# Mutating an antibody Fv against a Bacillus DUF4937 domain-containing protein

Target, a DUF4937 domain-containing protein from Bacillus: MLIKKIVCETDVANAEVFAQAQSRWGALSRVNGFVKQAGGWRKNADGLFIAEIISVWENRQAYDHFMENEHDRIYEENEQKAAILSIEVMLYEEDEPFIHGLLHHPDIRYEPDWTVVRT

Starting heavy chain (HC) and light chain (LC), each numbered sequentially: VH: QVQLQQSGPRLVRPSQTLSLTCAISGDSVSGYDYAWSWIRQSPSRGLEWLGRTVVFPNQINDYAVSVKSRITVNPDTSRNQFTLQLNSVTPEDTALYYCARSIYHGPENPSVKFSYWGQGTLVTVSS VL: QSALTQPASVSGSPGQSITISCTGTSSNIGSNDQVNWYQQHPDKAPKVLLYEVSLRSSGVSSRFSGSKSGNTASLTISGLQAEDQADYHCSSLDSNGNAVFGGGTKLTVL

Folding the sequences together gives this model.
């Protein structure tokens, strides 16, 4: 499966704006080849709030099709960019037995409203 | 839907600056998931990538070695567009110029898959 | 001089298979799997046909397949059709993260 890991720095003033924008990804549940998305918060060594999001896709083709054809509508309608101070994106493949651990990391305080599951 | 619309002159004299504009609709030039490139095509060299800009979170520009000393790619977030400037042109710069978008996930995960292209602008460099 | 080497032209008859080669170096094709193929009909922009060596873009026929061995990538078109007559371009990612292209191959269907 393809994993997209997103790591965003926010400050306290932008954390709620980020969280509200992140809760509006429900349209992903109907995207072909989407599997699951979850995320939450941790603090870095400097005390900044770090958002981590894991998005799981059946394969690279499904992810690329989404990025080329569907992502821009969702991105343009959300105010999430304005709340981002910095962003890092990682793409990698992972076997299904390890997916649960990626979505249930002990250092992350998960936000239930950020969870999206395919329908 | 994302569309790239090009504009600019079709005839440029030798030693002048070639300037082209690529206007973006259906996306933002400052989006964090994409990079914006200029690519040209000539019978003698085929397709040639010239350079790209990435605007967010920090502007990063990368240029082909062949044009690095003469090229600038500038984003314009207020007009949602990006421009090519190519200085000191010669007849060898005569080509069909395209703007294009690719997925970009930082310098460790660049993509060179150009799935959206402008309509192309044929630029002739001649006296 | 193109960074990647393609034959200038290839030809085939309807129903045949053909292969177009794209040869680079250990610093581009040999170092990563960002090898893409574009189809270009006259007066049109290139269209992504294959990416990541062998993945087909949405709507691309399974007659198109890709492979890579060492520093050489290959595009194979089986069951040639008249509409396959076009220019074909390969691209790769170089060690600096920049795009590099082949010189292009004109496919003629006879």

All structures and binding outcomes here were predicted computationally, and none was measured.

## HC glycine 31 to lysine, tyrosine 32 to phenylalanine

Scoring these two CDR-H1 mutations suggested essentially unchanged binding, so the starting design remained the reference, the design to beat. HC Gly31 had only grazed target Tyr75, whereas lysine lay against target His71 and Tyr75 and formed a salt bridge with Asp72. HC Phe32 kept the contact with target Ile87 but lost Tyr75, and HC Asp33 lost its hydrogen bond to target His71. Gains and losses may have cancelled.

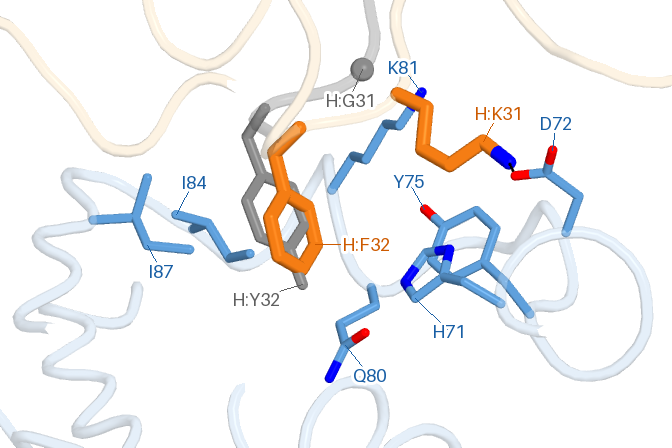
HC glycine 31 to lysine and tyrosine 32 to phenylalanine, with old side chains gray, new ones orange, and target residues including Asp72, Tyr75 and Ile87 blue. Dashes in these pictures mark polar contacts in a single prediction; a bond that most other predictions lack is treated as absent in the text.

## HC glycine 31 to lysine, isoleucine 103 to leucine

This variant was predicted to bind about as strongly as the reference and was set aside. HC Lys31 again paired with target Asp72. In CDR-H3, isoleucine had touched target Met67 and Glu68, while leucine touched only Met67. HC Ser28 gained a hydrogen bond to the target, but those from HC Asp33 and Asn109 disappeared. A new salt bridge did not guarantee a net gain.

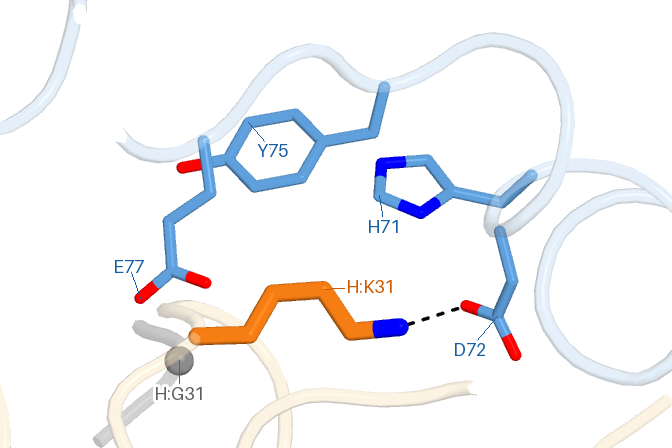
HC glycine 31 to lysine beside target His71, Asp72, Tyr75 and Glu77.

## HC tyrosine 34 to serine, lysine 113 to glycine; LC leucine 55 to histidine

With these mutations, the binder ranked far below the reference in predicted binding and could not be placed reliably on the target. HC Tyr34 had rested against target Met67 and Asp72 while hydrogen bonding to His71, Asp72 and the Met67 backbone. LC Leu55 had leaned on target Arg60 and Gln61, and HC Lys113 had made only glancing contact. Losing the ring is a plausible cause, though it was not isolated.

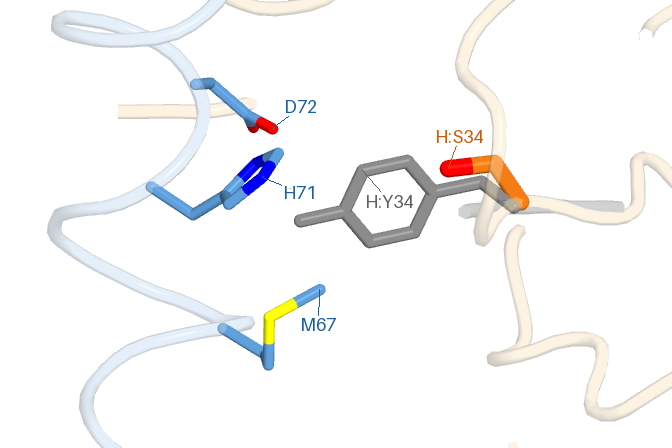
HC tyrosine 34 to serine, overlaid on the reference pose near target Met67, His71 and Asp72.

## HC histidine 105 to threonine, serine 115 to glutamine; LC tyrosine 51 to arginine

Together, these mutations made the modelled binding much worse and left the binder's position uncertain. Each replaced a residue that both packed against the target and hydrogen bonded to it: HC His105 to target Tyr63, HC Ser115 to target Glu68, and LC Tyr51 to target Asp64. Hydrogen bonds depend on reach and direction, so another polar side chain may be a poor substitute.

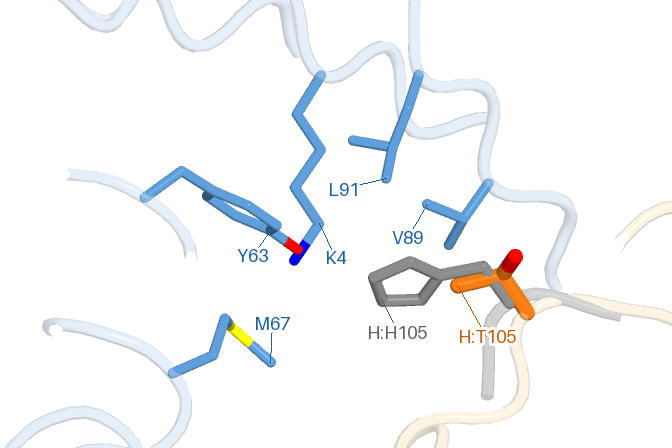
HC histidine 105 to threonine, overlaid on the reference pose near target Tyr63, Val89 and Leu91.

## HC glycine 31 to lysine, aspartate 33 to glutamate, isoleucine 103 to leucine

When the binder took on these mutations, its predicted engagement was enhanced, and this variant became the reference. HC Lys31 paired with target Asp72, and HC Leu103 touched target Met67 and Glu68. HC Glu33 kept aspartate's salt bridge to target Lys4 and its Met67 contact, lost the His71 hydrogen bond, and reached Val89.

The other two mutations had been neutral as a pair, which points to glutamate as the decisive addition in this background. Its extra methylene probably extended the packing while preserving the charge pair.

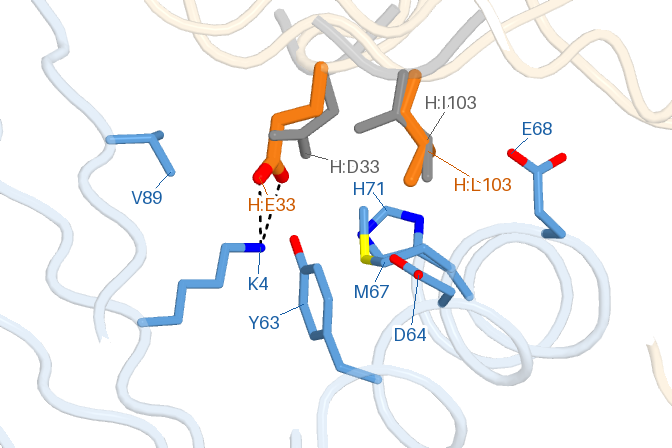
HC aspartate 33 to glutamate and isoleucine 103 to leucine, with target Lys4, Met67, Glu68 and Val89.

## HC tyrosine 34 to asparagine

The computed verdict on this mutation was a large loss in affinity. Tyrosine had packed against target Met67 and hydrogen bonded to its backbone, whereas asparagine held no lasting contact. The salt bridge from HC Arg101 to target Asp72 also disappeared. A short polar side chain apparently could not fill the space the ring had occupied.

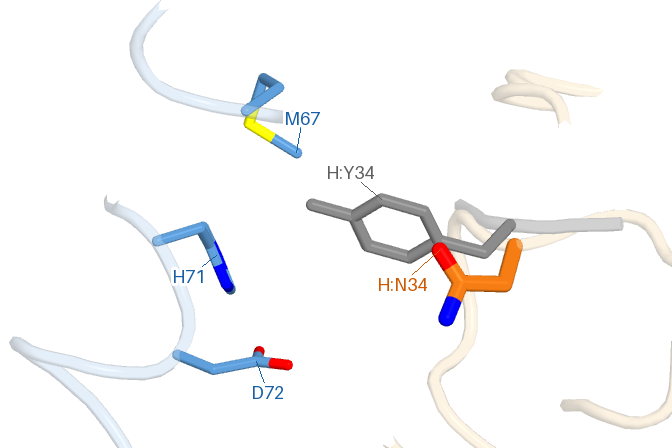
HC tyrosine 34 to asparagine beside target Met67, His71 and Asp72.

## HC tyrosine 34 to leucine, asparagine 109 to glutamine; LC leucine 55 to glycine

Scoring this combination suggested far poorer binding, with no dependable model of the complex. In the reference, HC Tyr34 contacted target Met67, LC Leu55 contacted target Gln61, and HC Asn109 had no stable partner. Leucine is hydrophobic but lacks a flat aromatic face, and glycine has no side chain to pack. Either could have mattered, and a contribution from glutamine cannot be excluded.

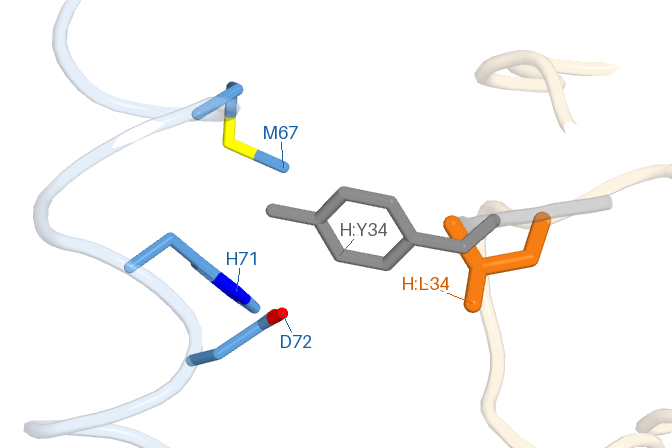
HC tyrosine 34 to leucine with target Met67, His71 and Asp72.

## HC glycine 26 to histidine

The histidine variant was expected to bind about as strongly as the reference and was not kept. Both residues merely brushed target Asp72. This position probably lay too far toward the rim for the added side chain to help.

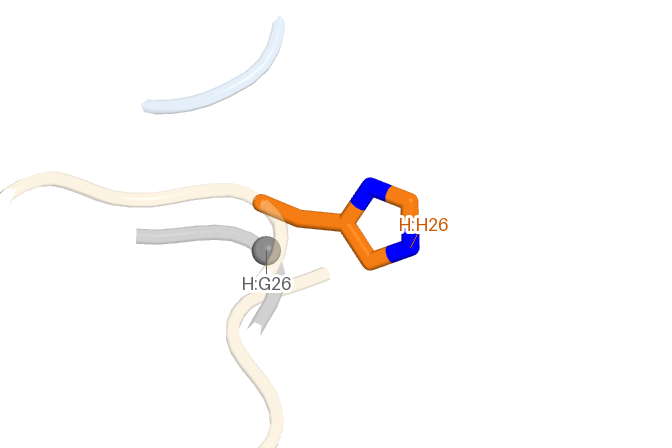
HC glycine 26 to histidine, with no target residue near enough to draw.

## HC tyrosine 32 to phenylalanine; LC serine 54 to asparagine

With this pair, the binder ranked above the reference in predicted binding, and both mutations were carried forward. The ring at HC 32 kept target Ile87 and exchanged Tyr75 for Val89, a nonpolar setting that should suit phenylalanine. Neither residue at LC 54 steadily touched the target. That makes phenylalanine the easier explanation, but it was never tested alone, and its earlier pairing with HC Lys31 had been neutral.

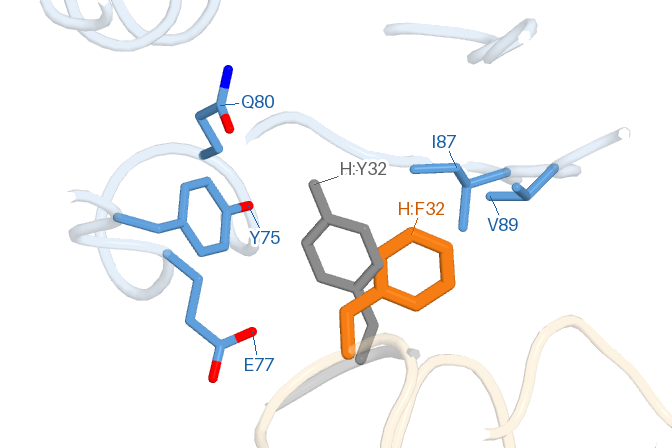
HC tyrosine 32 to phenylalanine among target Tyr75, Ile87 and Val89.

## HC tyrosine 34 to phenylalanine

This mutation made the modelled binding better and gave a new reference. Removing the hydroxyl cost the hydrogen bonds to target His71 and the Met67 backbone, yet the ring stayed against Met67. HC Lys31 and Leu103 gained packing with target Asp72 and Glu68 respectively, while HC Arg101 lost its salt bridge and HC Tyr116 a hydrogen bond. Alongside the serine, asparagine and leucine variants, this suggests that the aromatic ring was the valuable part of tyrosine.

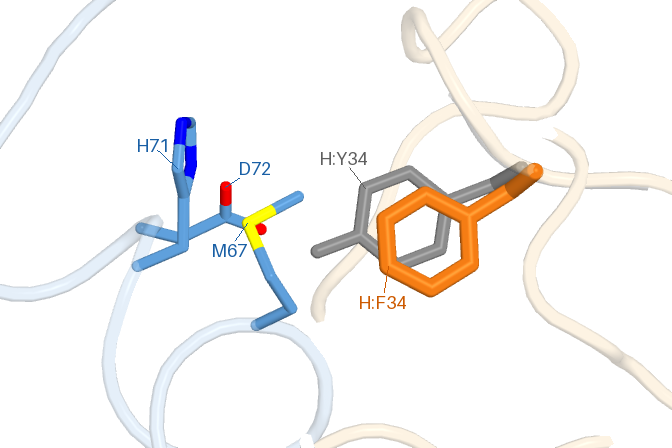
HC tyrosine 34 to phenylalanine beside target Met67, His71 and Asp72.

## HC phenylalanine 56 to glutamate

When the binder took on this CDR-H2 mutation, its predicted engagement was severely impaired. Phenylalanine had covered target Lys81 and Ile84. Glutamate touched only Lys81 and formed no salt bridge, despite the opposite charge. HC Phe32 also slipped from target Val89 to Tyr75. Lysine has a long hydrocarbon stem, and this patch seemed to reward nonpolar surface more than charge.

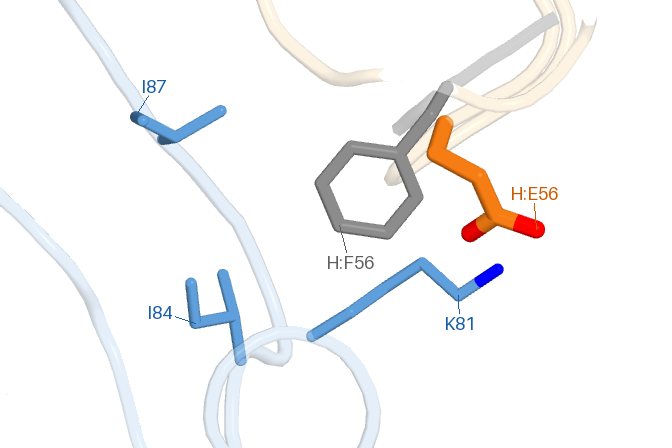
HC phenylalanine 56 to glutamate near target Lys81, Ile84 and Ile87.

## HC lysine 31 to arginine

The computed verdict on this exchange was no real difference in affinity, so lysine stayed. Arginine preserved the packing and salt bridge with target Asp72 and also reached Glu77, while HC Phe34 lost its contact with target Met67. Either long, positive side chain appeared able to serve here.

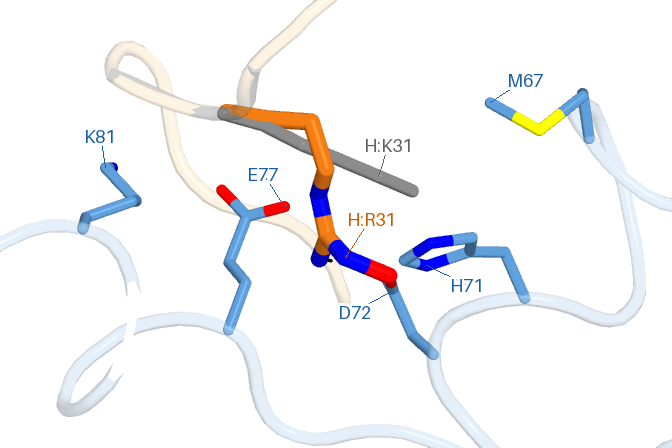
HC lysine 31 to arginine with target Met67, Asp72 and Glu77.

## HC leucine 103 to aspartate, serine 115 to lysine, tyrosine 116 to serine

Scoring these CDR-H3 mutations suggested much poorer binding, and no trustworthy arrangement emerged. HC Leu103 had rested on target Met67 and Glu68, while HC Ser115 and Tyr116 hydrogen bonded to target Glu68 and Asn69 respectively. Aspartate would put a negative charge beside target Glu68, and the other mutations could break those bonds. Their separate costs remained unknown.

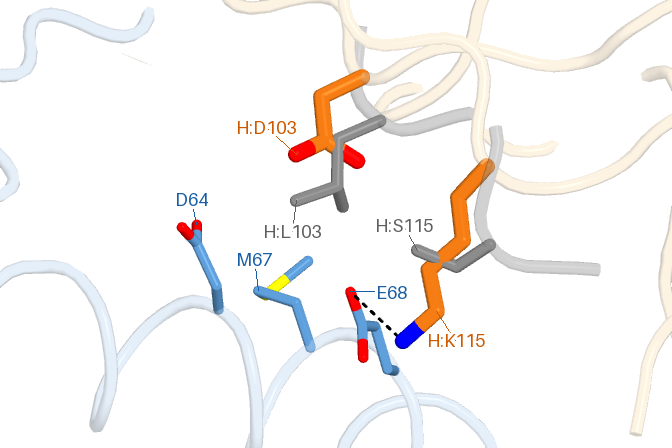
HC leucine 103 to aspartate and serine 115 to lysine, with target Asp64, Met67 and Glu68.

## HC leucine 103 to aspartate, histidine 105 to aspartate

The double aspartate variant was predicted to bind far less strongly, and its placement was unresolved. It replaced both the leucine against target Met67 and Glu68 and the histidine nestled among target Tyr63, Val89 and Leu91. Short carboxylates are costly to remove from water and probably suited this partly hydrophobic, partly acidic surface poorly.

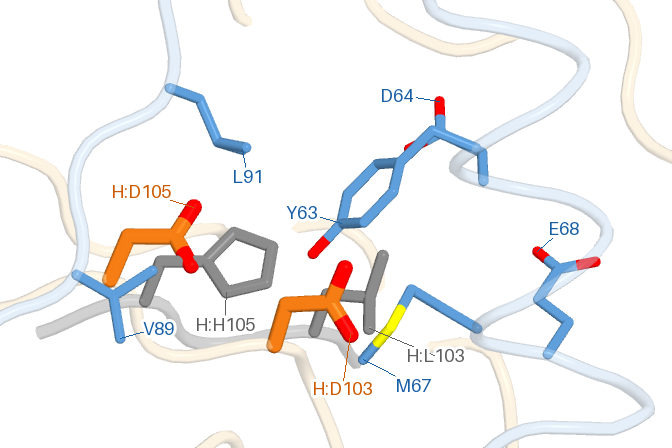
HC leucine 103 and histidine 105 each changed to aspartate, near target Tyr63, Met67, Glu68, Val89 and Leu91.

## LC tyrosine 51 to valine, leucine 55 to isoleucine, arginine 56 to serine

With these mutations, the binder ranked far below the reference in predicted binding, without a reliable bound position. Framework residue LC Tyr51 had hydrogen bonded to target Asp64, which valine's side chain cannot do. LC Leu55 had touched target Arg60 and Gln61, and LC Arg56 had bonded to target Gln61 through its own backbone. The light chain patch seemed important, although no single mutation could be blamed.

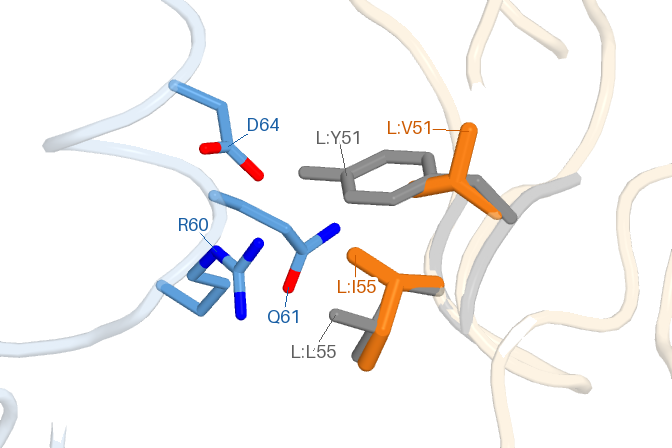
LC tyrosine 51 to valine and leucine 55 to isoleucine, overlaid on the reference pose near target Arg60, Gln61 and Asp64.

## HC lysine 31 to asparagine

This mutation made the modelled binding much worse. Asparagine settled against target Tyr75 and gave up the Asp72 salt bridge, while neighbouring HC Ser30 and Phe32 lost backbone hydrogen bonds to target Lys81 and Glu77. HC Arg101 regained its salt bridge to target Asp72 without rescuing the variant. Although lysine had brought no net gain over glycine in the earliest variants, the remodelled loop may have come to depend on its charge and reach.

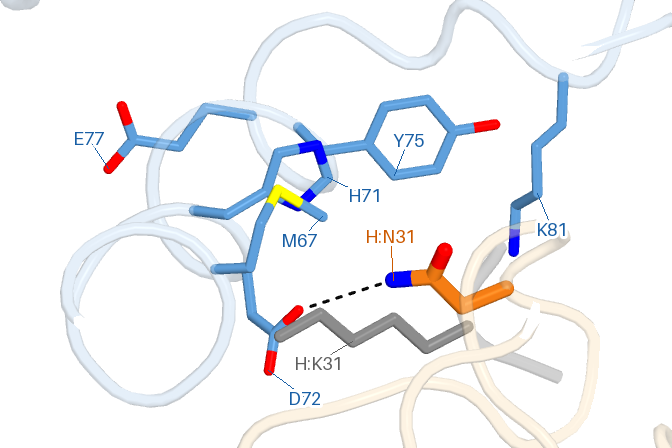
HC lysine 31 to asparagine near target Asp72, Tyr75, Glu77 and Lys81.

## HC lysine 31 to histidine, arginine 101 to serine

When the binder took on both mutations, its predicted engagement was greatly impaired, and the reference stood. Histidine, which is mostly uncharged at neutral pH, traded the target Asp72 salt bridge for packing and a hydrogen bond with His71. Serine lost arginine's hydrogen bond to the target Glu68 backbone. Removing positive charge beside this acidic helix probably hurt, but the two effects were not separated.

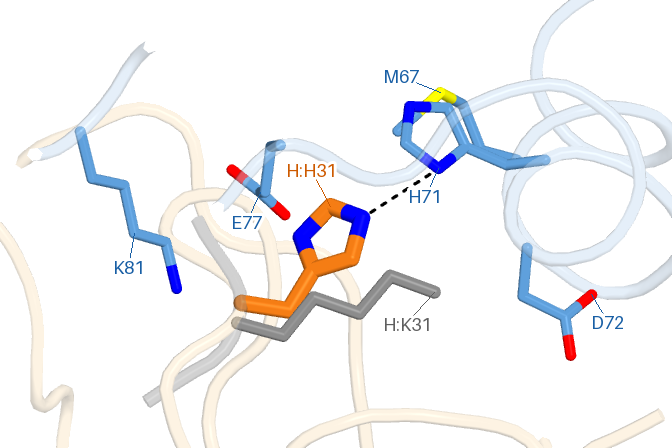
HC lysine 31 to histidine beside target His71 and Asp72.

## The final design

The best design overall was the one completed by HC tyrosine 34 to phenylalanine: VH: QVQLQQSGPRLVRPSQTLSLTCAISGDSVSKFEFAWSWIRQSPSRGLEWLGRTVVFPNQINDYAVSVKSRITVNPDTSRNQFTLQLNSVTPEDTALYYCARSLYHGPENPSVKFSYWGQGTLVTVSS VL: QSALTQPASVSGSPGQSITISCTGTSSNIGSNDQVNWYQQHPDKAPKVLLYEVNLRSSGVSSRFSGSKSGNTASLTISGLQAEDQADYHCSSLDSNGNAVFGGGTKLTVL

It carried HC Lys31, Phe32, Glu33, Phe34 and Leu103, plus LC Asn54. Its predicted binding was far better than that of the starting design, and its interface was modelled with confidence.

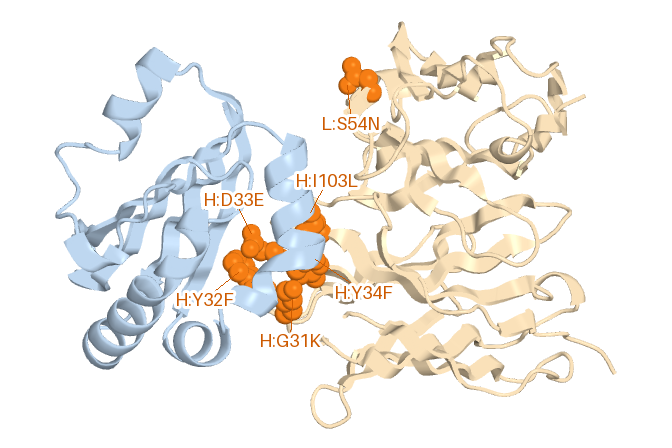
The final complex, with the target pale blue, the binder pale orange, and side chains that differ from the start as orange spheres.

## What this target wants from a binder

The predictions favored nonpolar packing around target Met67 and the neighbouring Ile84, Ile87 and Val89. That meant an aromatic ring at HC 34, preferably phenylalanine, and phenylalanine at HC 56. Phenylalanine at HC 32 and leucine or isoleucine at HC 103 fitted the same pattern, though only combined mutations supported them.

Around that core, they favored long charged side chains: lysine or arginine at HC 31 for target Asp72, and glutamate at HC 33 for target Lys4. Less directly, they supported keeping HC His105 against target Tyr63, HC Arg101, Ser115 and Tyr116 along target Glu68 and Asn69, and LC Tyr51, Leu55 and Arg56 beside target Arg60, Gln61 and Asp64.

They argued against losing the ring at HC 34, replacing HC Lys31 with a shorter neutral residue, putting acids at the packing positions HC 56, 103 and 105, and replacing several hydrogen bonding partners at once.